# A helical minibinder for a bacterial STAS domain

A phenylalanine projecting from a helix marked this site on the target, a bacterial STAS domain-containing protein. The starting binder, 74 residues long, met the site with two helices. All structures and outcomes here were computed, and none was measured in an experiment.

Target: MDPEEILQITSTSDDQNPGWIQVNLAGKLSSDAAKWFRSEINRLLISGYREIDLDLSSLQYIDSFGLAELVPAYLGACEKKGTLRIINPRRLIRHILVSAHLDDVIEIGPAQEK

Starting binder: SEILEAIAAALEQMKKNLKRLKELIEELKAKKELSGEEKRLLPGYEFGYNAGQEQYKITQELYKEQKKKEAENA

Structure prediction before any mutation:
């Protein structure tokens, strides 16, 4: 199965903030899509983005491999003297991230309301 | 029951993921030197493995509770 069918990644930049990008994830950040997620984040970092807002508002599922990919994405942005933060997670996704103590490392915004 | 079968299927997938993550962690730890990317991946794999182990334990308890509930209602 094509990983783009499992996880849709879209991004929005801002000419007024050239190092910043918002990256939307929709679908499932799972073992089948983890490498594609990694390669897309690396592409953005190589292109010069260093401040990444990872928007999880449309993410429905994350497994242990998906969780494993969030840390290197954050570290990659930090190596470029920027950061990565998580915004708009759905309630269940936020609970999973916080239960795994990811908020000790990565800024995680409030859960979106229904 | 469909509920027990669904939980069991989730447990099997979690176990496969944990086994693969453990193998990746061990492969990286066995290397003399890690590349820059590998240095970032290792803490990620360890994080995912630890989080996955916790979820697996919680899901195992869910399975036990559901099995007990269904036996009591049989």
């Amino acid at each position: 199965m094509d990983p783009e069918e499992i996880l849709q990644i879209t991004s929005t930049s801002d000419d007024q903030n050239p190092g910043w990008i918002q990256v939307n994830l929709a679908g499932k950040l799972s073992s089948d899509a983890a490498k594609w997620f990694r390669s897309e984040i690396n592409r953005l970092l190589i292109s010069g983005y260093r401040e990444i807002d990872l928007d999880l508002s449309s993410l429905q599922y994350i497994d242990s491999f998906g969780l494993a990919e969030l840390v290197p994405a954050y570290l990659g942005a930090c190596e470029k003297k920027g950061t990565l933060r998580i915004i708009n997670p759905r309630r269940l996704i936020r609970h999973i991230l916080v239960s795994a103590h990811l908020d000790d490392v990565i800024e995680i915004g409030p859960a979106q309301e229904k | 029951s469909e509920i027990l079968e669904a939980i069991a299927a989730a447990l099997e997938q979690m176990k496969k993921n944990l086994k693969r993550l453990k193998e990746l962690i061990e492969e990286l730890k066995a290397k003399k030197e890690l590349s820059g990317e590998e240095k970032r991946l290792l803490p990620g794999y360890e994080f995912g493995y630890n989080a996955g182990q916790e979820q697996y334990k919680i899901t195992q308890e869910l399975y036990k509770e559901q099995k007990k509930k269904e036996a009591e209602n049989a």

That phenylalanine, Phe65, lay against Asn17, Arg20, Leu21 and Leu24 of the binder's first helix. On the second helix, Phe47 occupied a hydrophobic patch, while Glu37 and Arg40 formed salt bridges with the target's Arg38 and Glu79, respectively. Every change below was made to the binder, and each step was compared with its parent, the best design up to that point.

## Step 1: Gln55→Leu/Lys68→Ala

Neither Gln55 nor Lys68, both on the second helix, had a lasting contact with the target. Together, the changes were predicted to stabilize the complex, and the variant became the parent. Leu55 now rested on the target's Ile96, and Ala68 made no steady contact. Binder Ala51 also reached target Leu67, while binder Tyr45 lost its hydrogen bond to target Arg38. Added hydrophobic packing was a plausible cause, although neither change was tested alone.

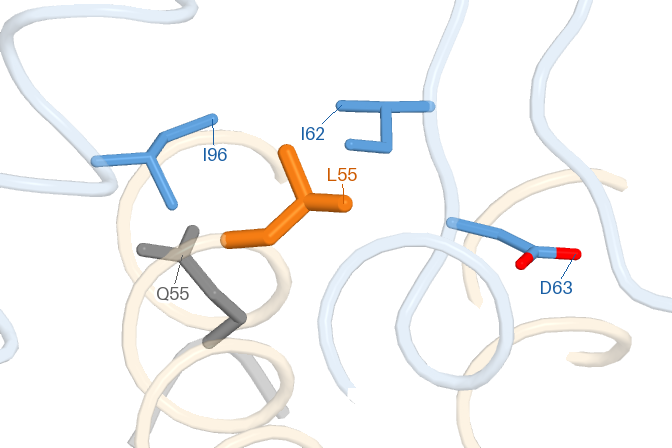
Gln55→Leu, with the old side chain in gray, the new one in orange, and target Ile62, Asp63 and Ile96 in blue. In every panel, a dashed line is a polar contact in that particular model; the text counts only contacts that most of the models share.

## Step 2: Phe47→Tyr

Phe47 sat among the target's Leu67, Val71, Ala100 and Leu102. Tyrosine was expected to reduce affinity sharply and was dropped. It kept those contacts and added a hydrogen bond to the backbone of target Leu97, which perhaps failed to repay the cost of burying a hydroxyl in such nonpolar surroundings.

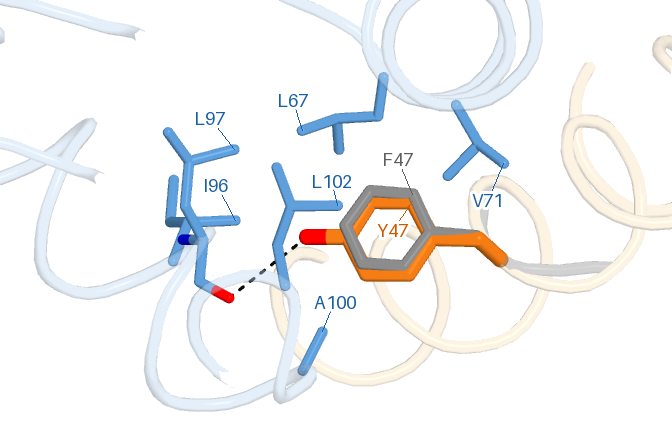
Phe47→Tyr amid target Leu67, Val71, Ile96, Leu97, Ala100 and Leu102.

## Step 3: Leu18→His

Leu18, on the first helix, only grazed the target's Ser64. The change was predicted to destabilize the complex, so the parent stood. His18 hydrogen-bonded to Ser64, and binder Ala10, Gln13 and Met14 reached target Tyr61. However, binder Leu24 and Ala51 parted from target Phe65 and Leu67, suggesting a shift that sacrificed more useful packing.

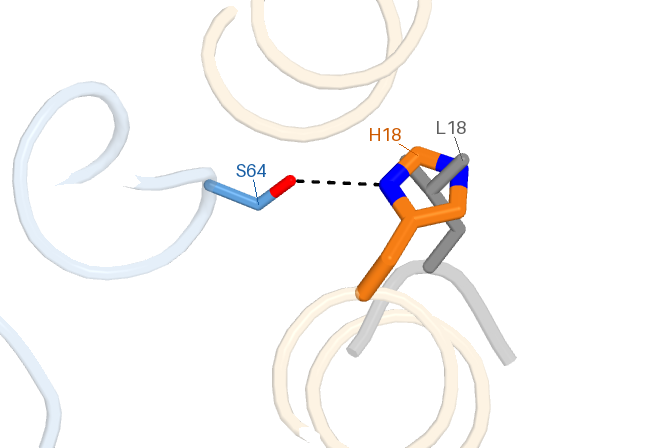
Leu18→His beside target Ser64.

## Step 4: Leu21→Ala

Leu21 lay against the target's Ser64 and Phe65. Alanine was predicted to destabilize the complex severely and was not kept. No reliable bound arrangement emerged, possibly because a methyl group left too much of Phe65 uncovered.

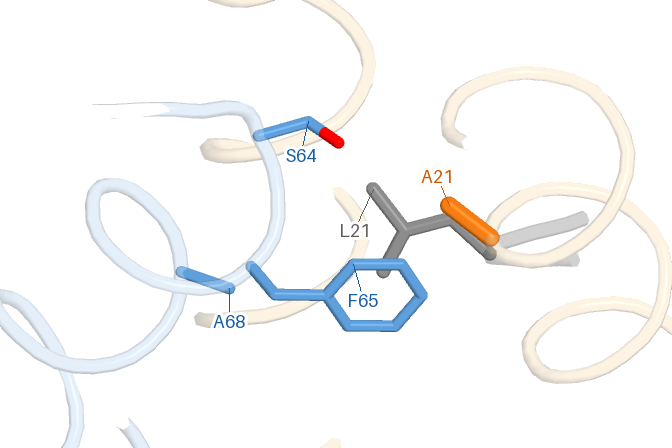
Leu21→Ala with target Ser64, Phe65 and Ala68.

## Step 5: Glu37→Asp/Gly48→Ala

On the second helix, Glu37 paired with the target's Arg38, and Gly48 skimmed its Ser64, Leu67 and Ala68. The two changes were expected to reduce affinity greatly, and both were discarded. The binder could not be placed with confidence. A shorter acid might have strained the salt bridge, or the added methyl might have crowded the target, but the effects could not be separated.

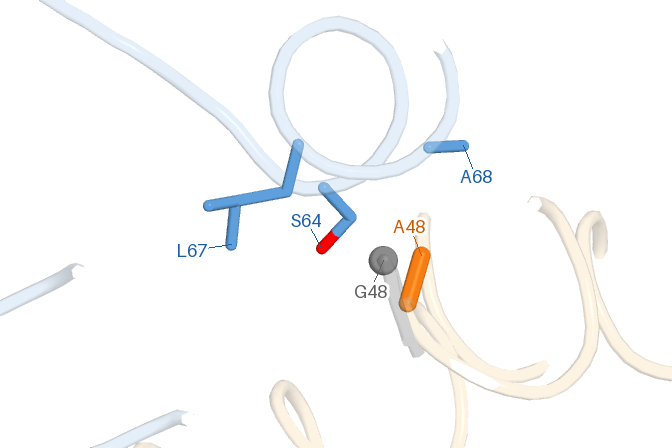
Gly48→Ala facing target Ser64, Leu67 and Ala68.

## Step 6: Ile58→Gln

Ile58, farther along the second helix, touched the target's Leu92. Glutamine was expected to reduce affinity and was set aside. It found no steady partner, and binder Ala51 left target Leu67. Binder Asn17 and Tyr45 gained hydrogen bonds to target Asp63 and Arg38, but these apparently did not offset the lost hydrophobic contact.

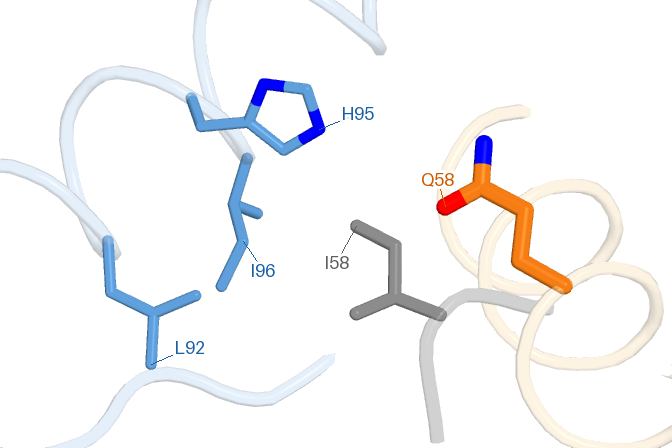
Ile58→Gln near target Leu92, His95 and Ile96.

## Step 7: Leu21→Lys

Lysine replaced the leucine that covered the target's Ser64 and Phe65. This was predicted to destabilize the complex strongly, and leucine stayed. The variant had no dependable docked position. A charged, flexible side chain was probably a poor substitute for a compact hydrocarbon against the ring.

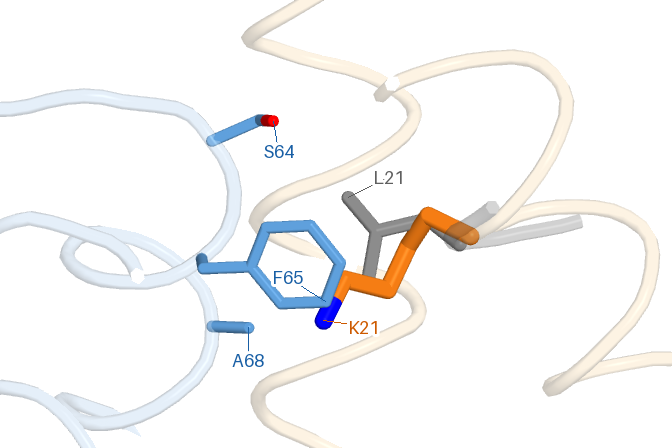
Leu21→Lys, overlaid on the parent's pose, with target Ser64, Phe65 and Ala68.

## Step 8: Leu41→Ala

Leu41, on the second helix, leaned on the target's Arg38. Trimming it was expected to reduce affinity by a wide margin, so the parent was retained. Ala41 merely brushed target Pro72, although binder Pro43 gained contact with target Val71. Leucine likely mattered by covering the aliphatic stem of the arginine.

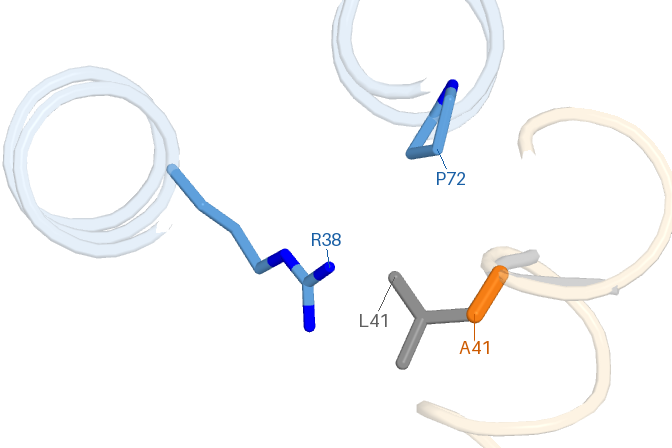
Leu41→Ala with target Arg38 and Pro72.

## Step 9: Leu21→Val/Leu41→Phe

Leu21 contacted the target's Ser64 and Phe65, and Leu41 its Arg38. Replacing both was predicted to destabilize the complex greatly, and neither change was carried forward. The binding mode was left uncertain. Since both new residues were hydrophobic, shape was the likely problem, at one position or both.

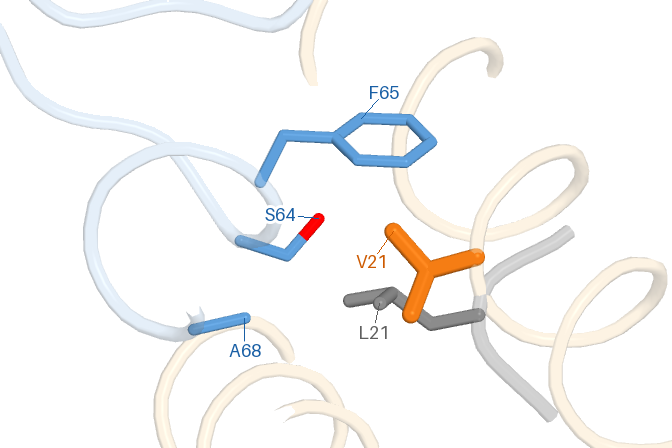
Leu21→Val next to target Ser64, Phe65 and Ala68.

## Step 10: Leu55→Phe

Leu55 had rested on the target's Ile96 since step 1. Phenylalanine was expected to reduce affinity steeply and was rejected. It still touched Ile96, so the contacts did not explain the loss, though a larger, rigid ring may have fitted less comfortably.

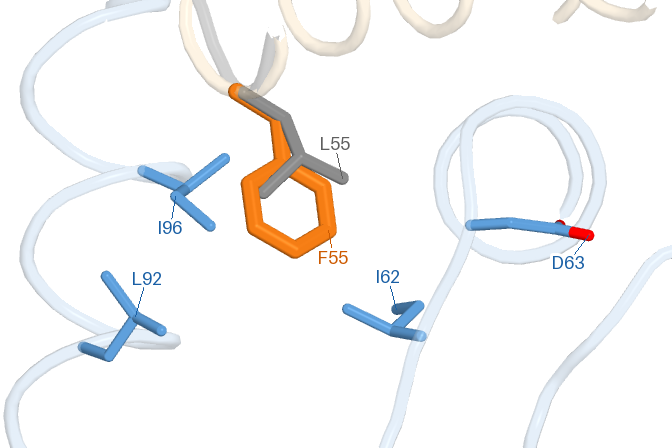
Leu55→Phe with target Ile62, Asp63, Leu92 and Ile96.

## Step 11: Leu41→Trp/Gly52→Arg

Leu41 adjoined the target's Arg38, while Gly52, three turns along the same helix, lightly touched its Ser64 and Leu67. The pair was predicted to destabilize the complex severely and was abandoned. No trustworthy model of the interface resulted. Either bulky replacement could have held the helix away from the target.

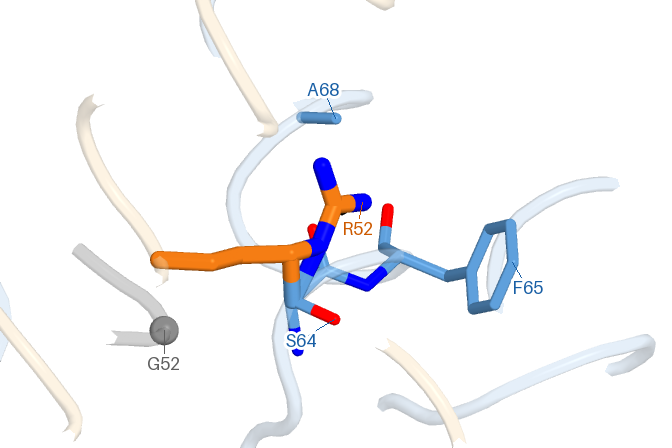
Gly52→Arg near target Ser64, Phe65 and Ala68.

## Step 12: Gly52→Asp

Gly52, with its faint contacts to the target's Ser64 and Leu67, was now changed alone. Affinity was expected to stay about the same, and the parent kept its glycine. Asp52 lay against Ser64 and hydrogen-bonded to it, while binder Tyr45, Phe47 and Ala51 gained contacts with target Arg38, His101 and Ala100, respectively. Binder Leu21 and Ala51 lost touch with Ser64 and Leu67, so gains and losses may have cancelled.

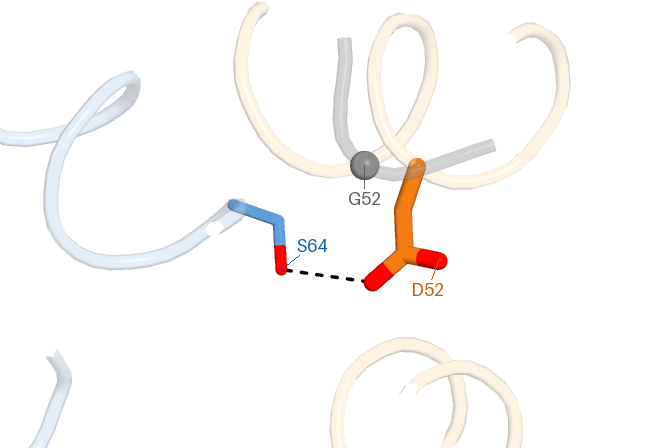
Gly52→Asp beside target Ser64.

## Step 13: Leu18→Ala

Leu18 had only a marginal contact with the target's Ser64. Alanine was expected to enhance affinity, and this variant became the new parent. Ala18 had no steady partner, and the contacts offered no clear explanation. Considered alongside histidine in step 3, the result suggested that a small residue here let the first helix settle more easily.

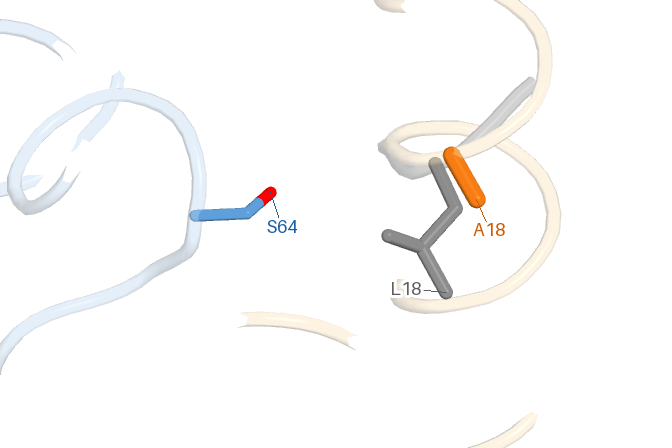
Leu18→Ala with target Ser64.

## Step 14: Leu21→Arg

In the new parent, Leu21 still covered the target's Ser64 and Phe65. Arginine was predicted to destabilize the complex strongly and was not adopted. Once more, the binder's position could not be established. Together with alanine and lysine, this pointed to a need for both the size and the nonpolar character of leucine.

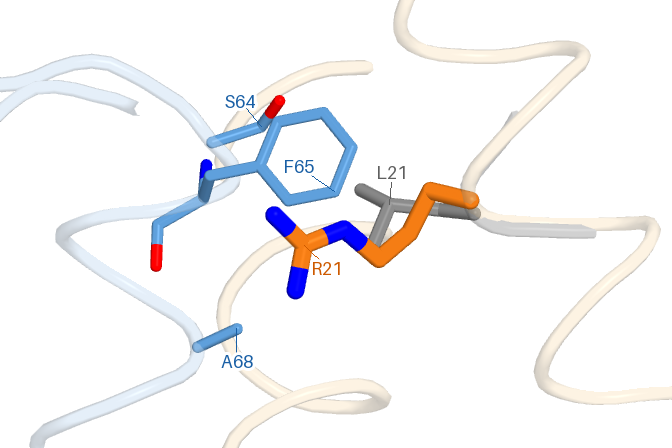
Leu21→Arg, superimposed on the parent's pose, with target Ser64, Phe65 and Ala68.

## Step 15: Gly48→Met

Gly48 passed just over the target's Ser64, Leu67 and Ala68. Methionine was expected to reduce affinity drastically, so glycine remained. No convincing bound structure was found. The helix probably ran too close to the target to accommodate the side chain, a reading also consistent with step 5.

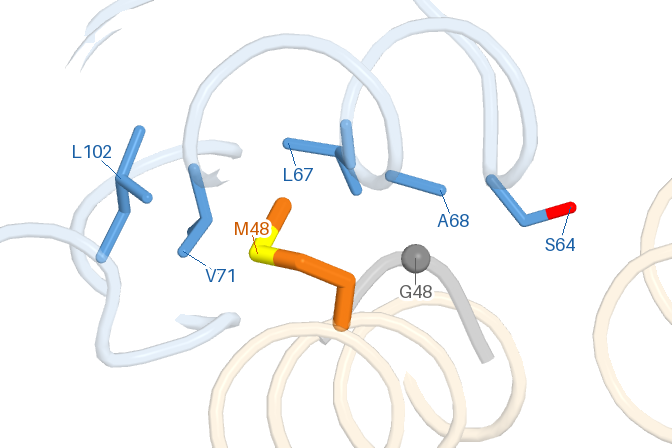
Gly48→Met facing target Ser64, Leu67, Ala68, Val71 and Leu102.

## Step 16: Ala10→Asp

Ala10, early in the first helix, had no persistent contact with the target. The change was predicted to stabilize the complex and was kept. Asp10 had no such contact either, which left the gain unexplained. Longer-range electrostatics or an effect on the helix itself might have contributed.

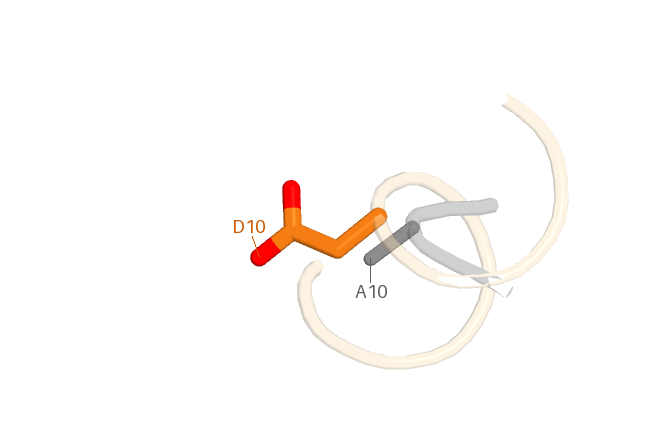
Ala10→Asp, with no target residue near enough to be shown.

## The final design

The best design came from step 16 and carried Ala10→Asp/Leu18→Ala/Gln55→Leu/Lys68→Ala. Together these changes were expected to enhance affinity greatly over the starting binder, and the interface was modelled with confidence. Of the four new residues, only Leu55 steadily touched the target.

Final binder: SEILEAIAADLEQMKKNAKRLKELIEELKAKKELSGEEKRLLPGYEFGYNAGQELYKITQELYKEQKAKEAENA

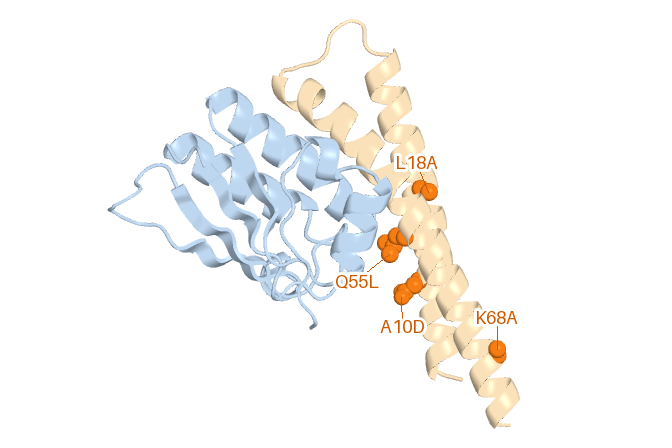
The final complex, with the target in pale blue, the binder in pale orange, and side chains that differ from the start as orange spheres.

## What this target wants from a binder

The predictions favored closely fitted hydrophobic side chains. On the first helix, that meant leucine at position 21 against target Ser64 and Phe65, with binder Asn17, Arg20 and Leu24 around the same ring. On the second, it meant Phe47 in the patch formed by target Leu67, Val71, Leu97, Ala100 and Leu102, along with Leu41 on target Arg38, Leu55 on target Ile96 and Ile58 on target Leu92. The salt bridges from binder Glu37 and Arg40 persisted, though neither was tested in isolation.

Small residues were favored at two binder positions that scarcely met the target, alanine at 18 and glycine at 48, while position 52 accepted glycine or aspartate. The predictions argued against shrinking Leu21 or Leu41, placing a positive charge at 21, adding bulk at 48 or 55, and introducing polar groups at 47 or 58, even when new hydrogen bonds came with them.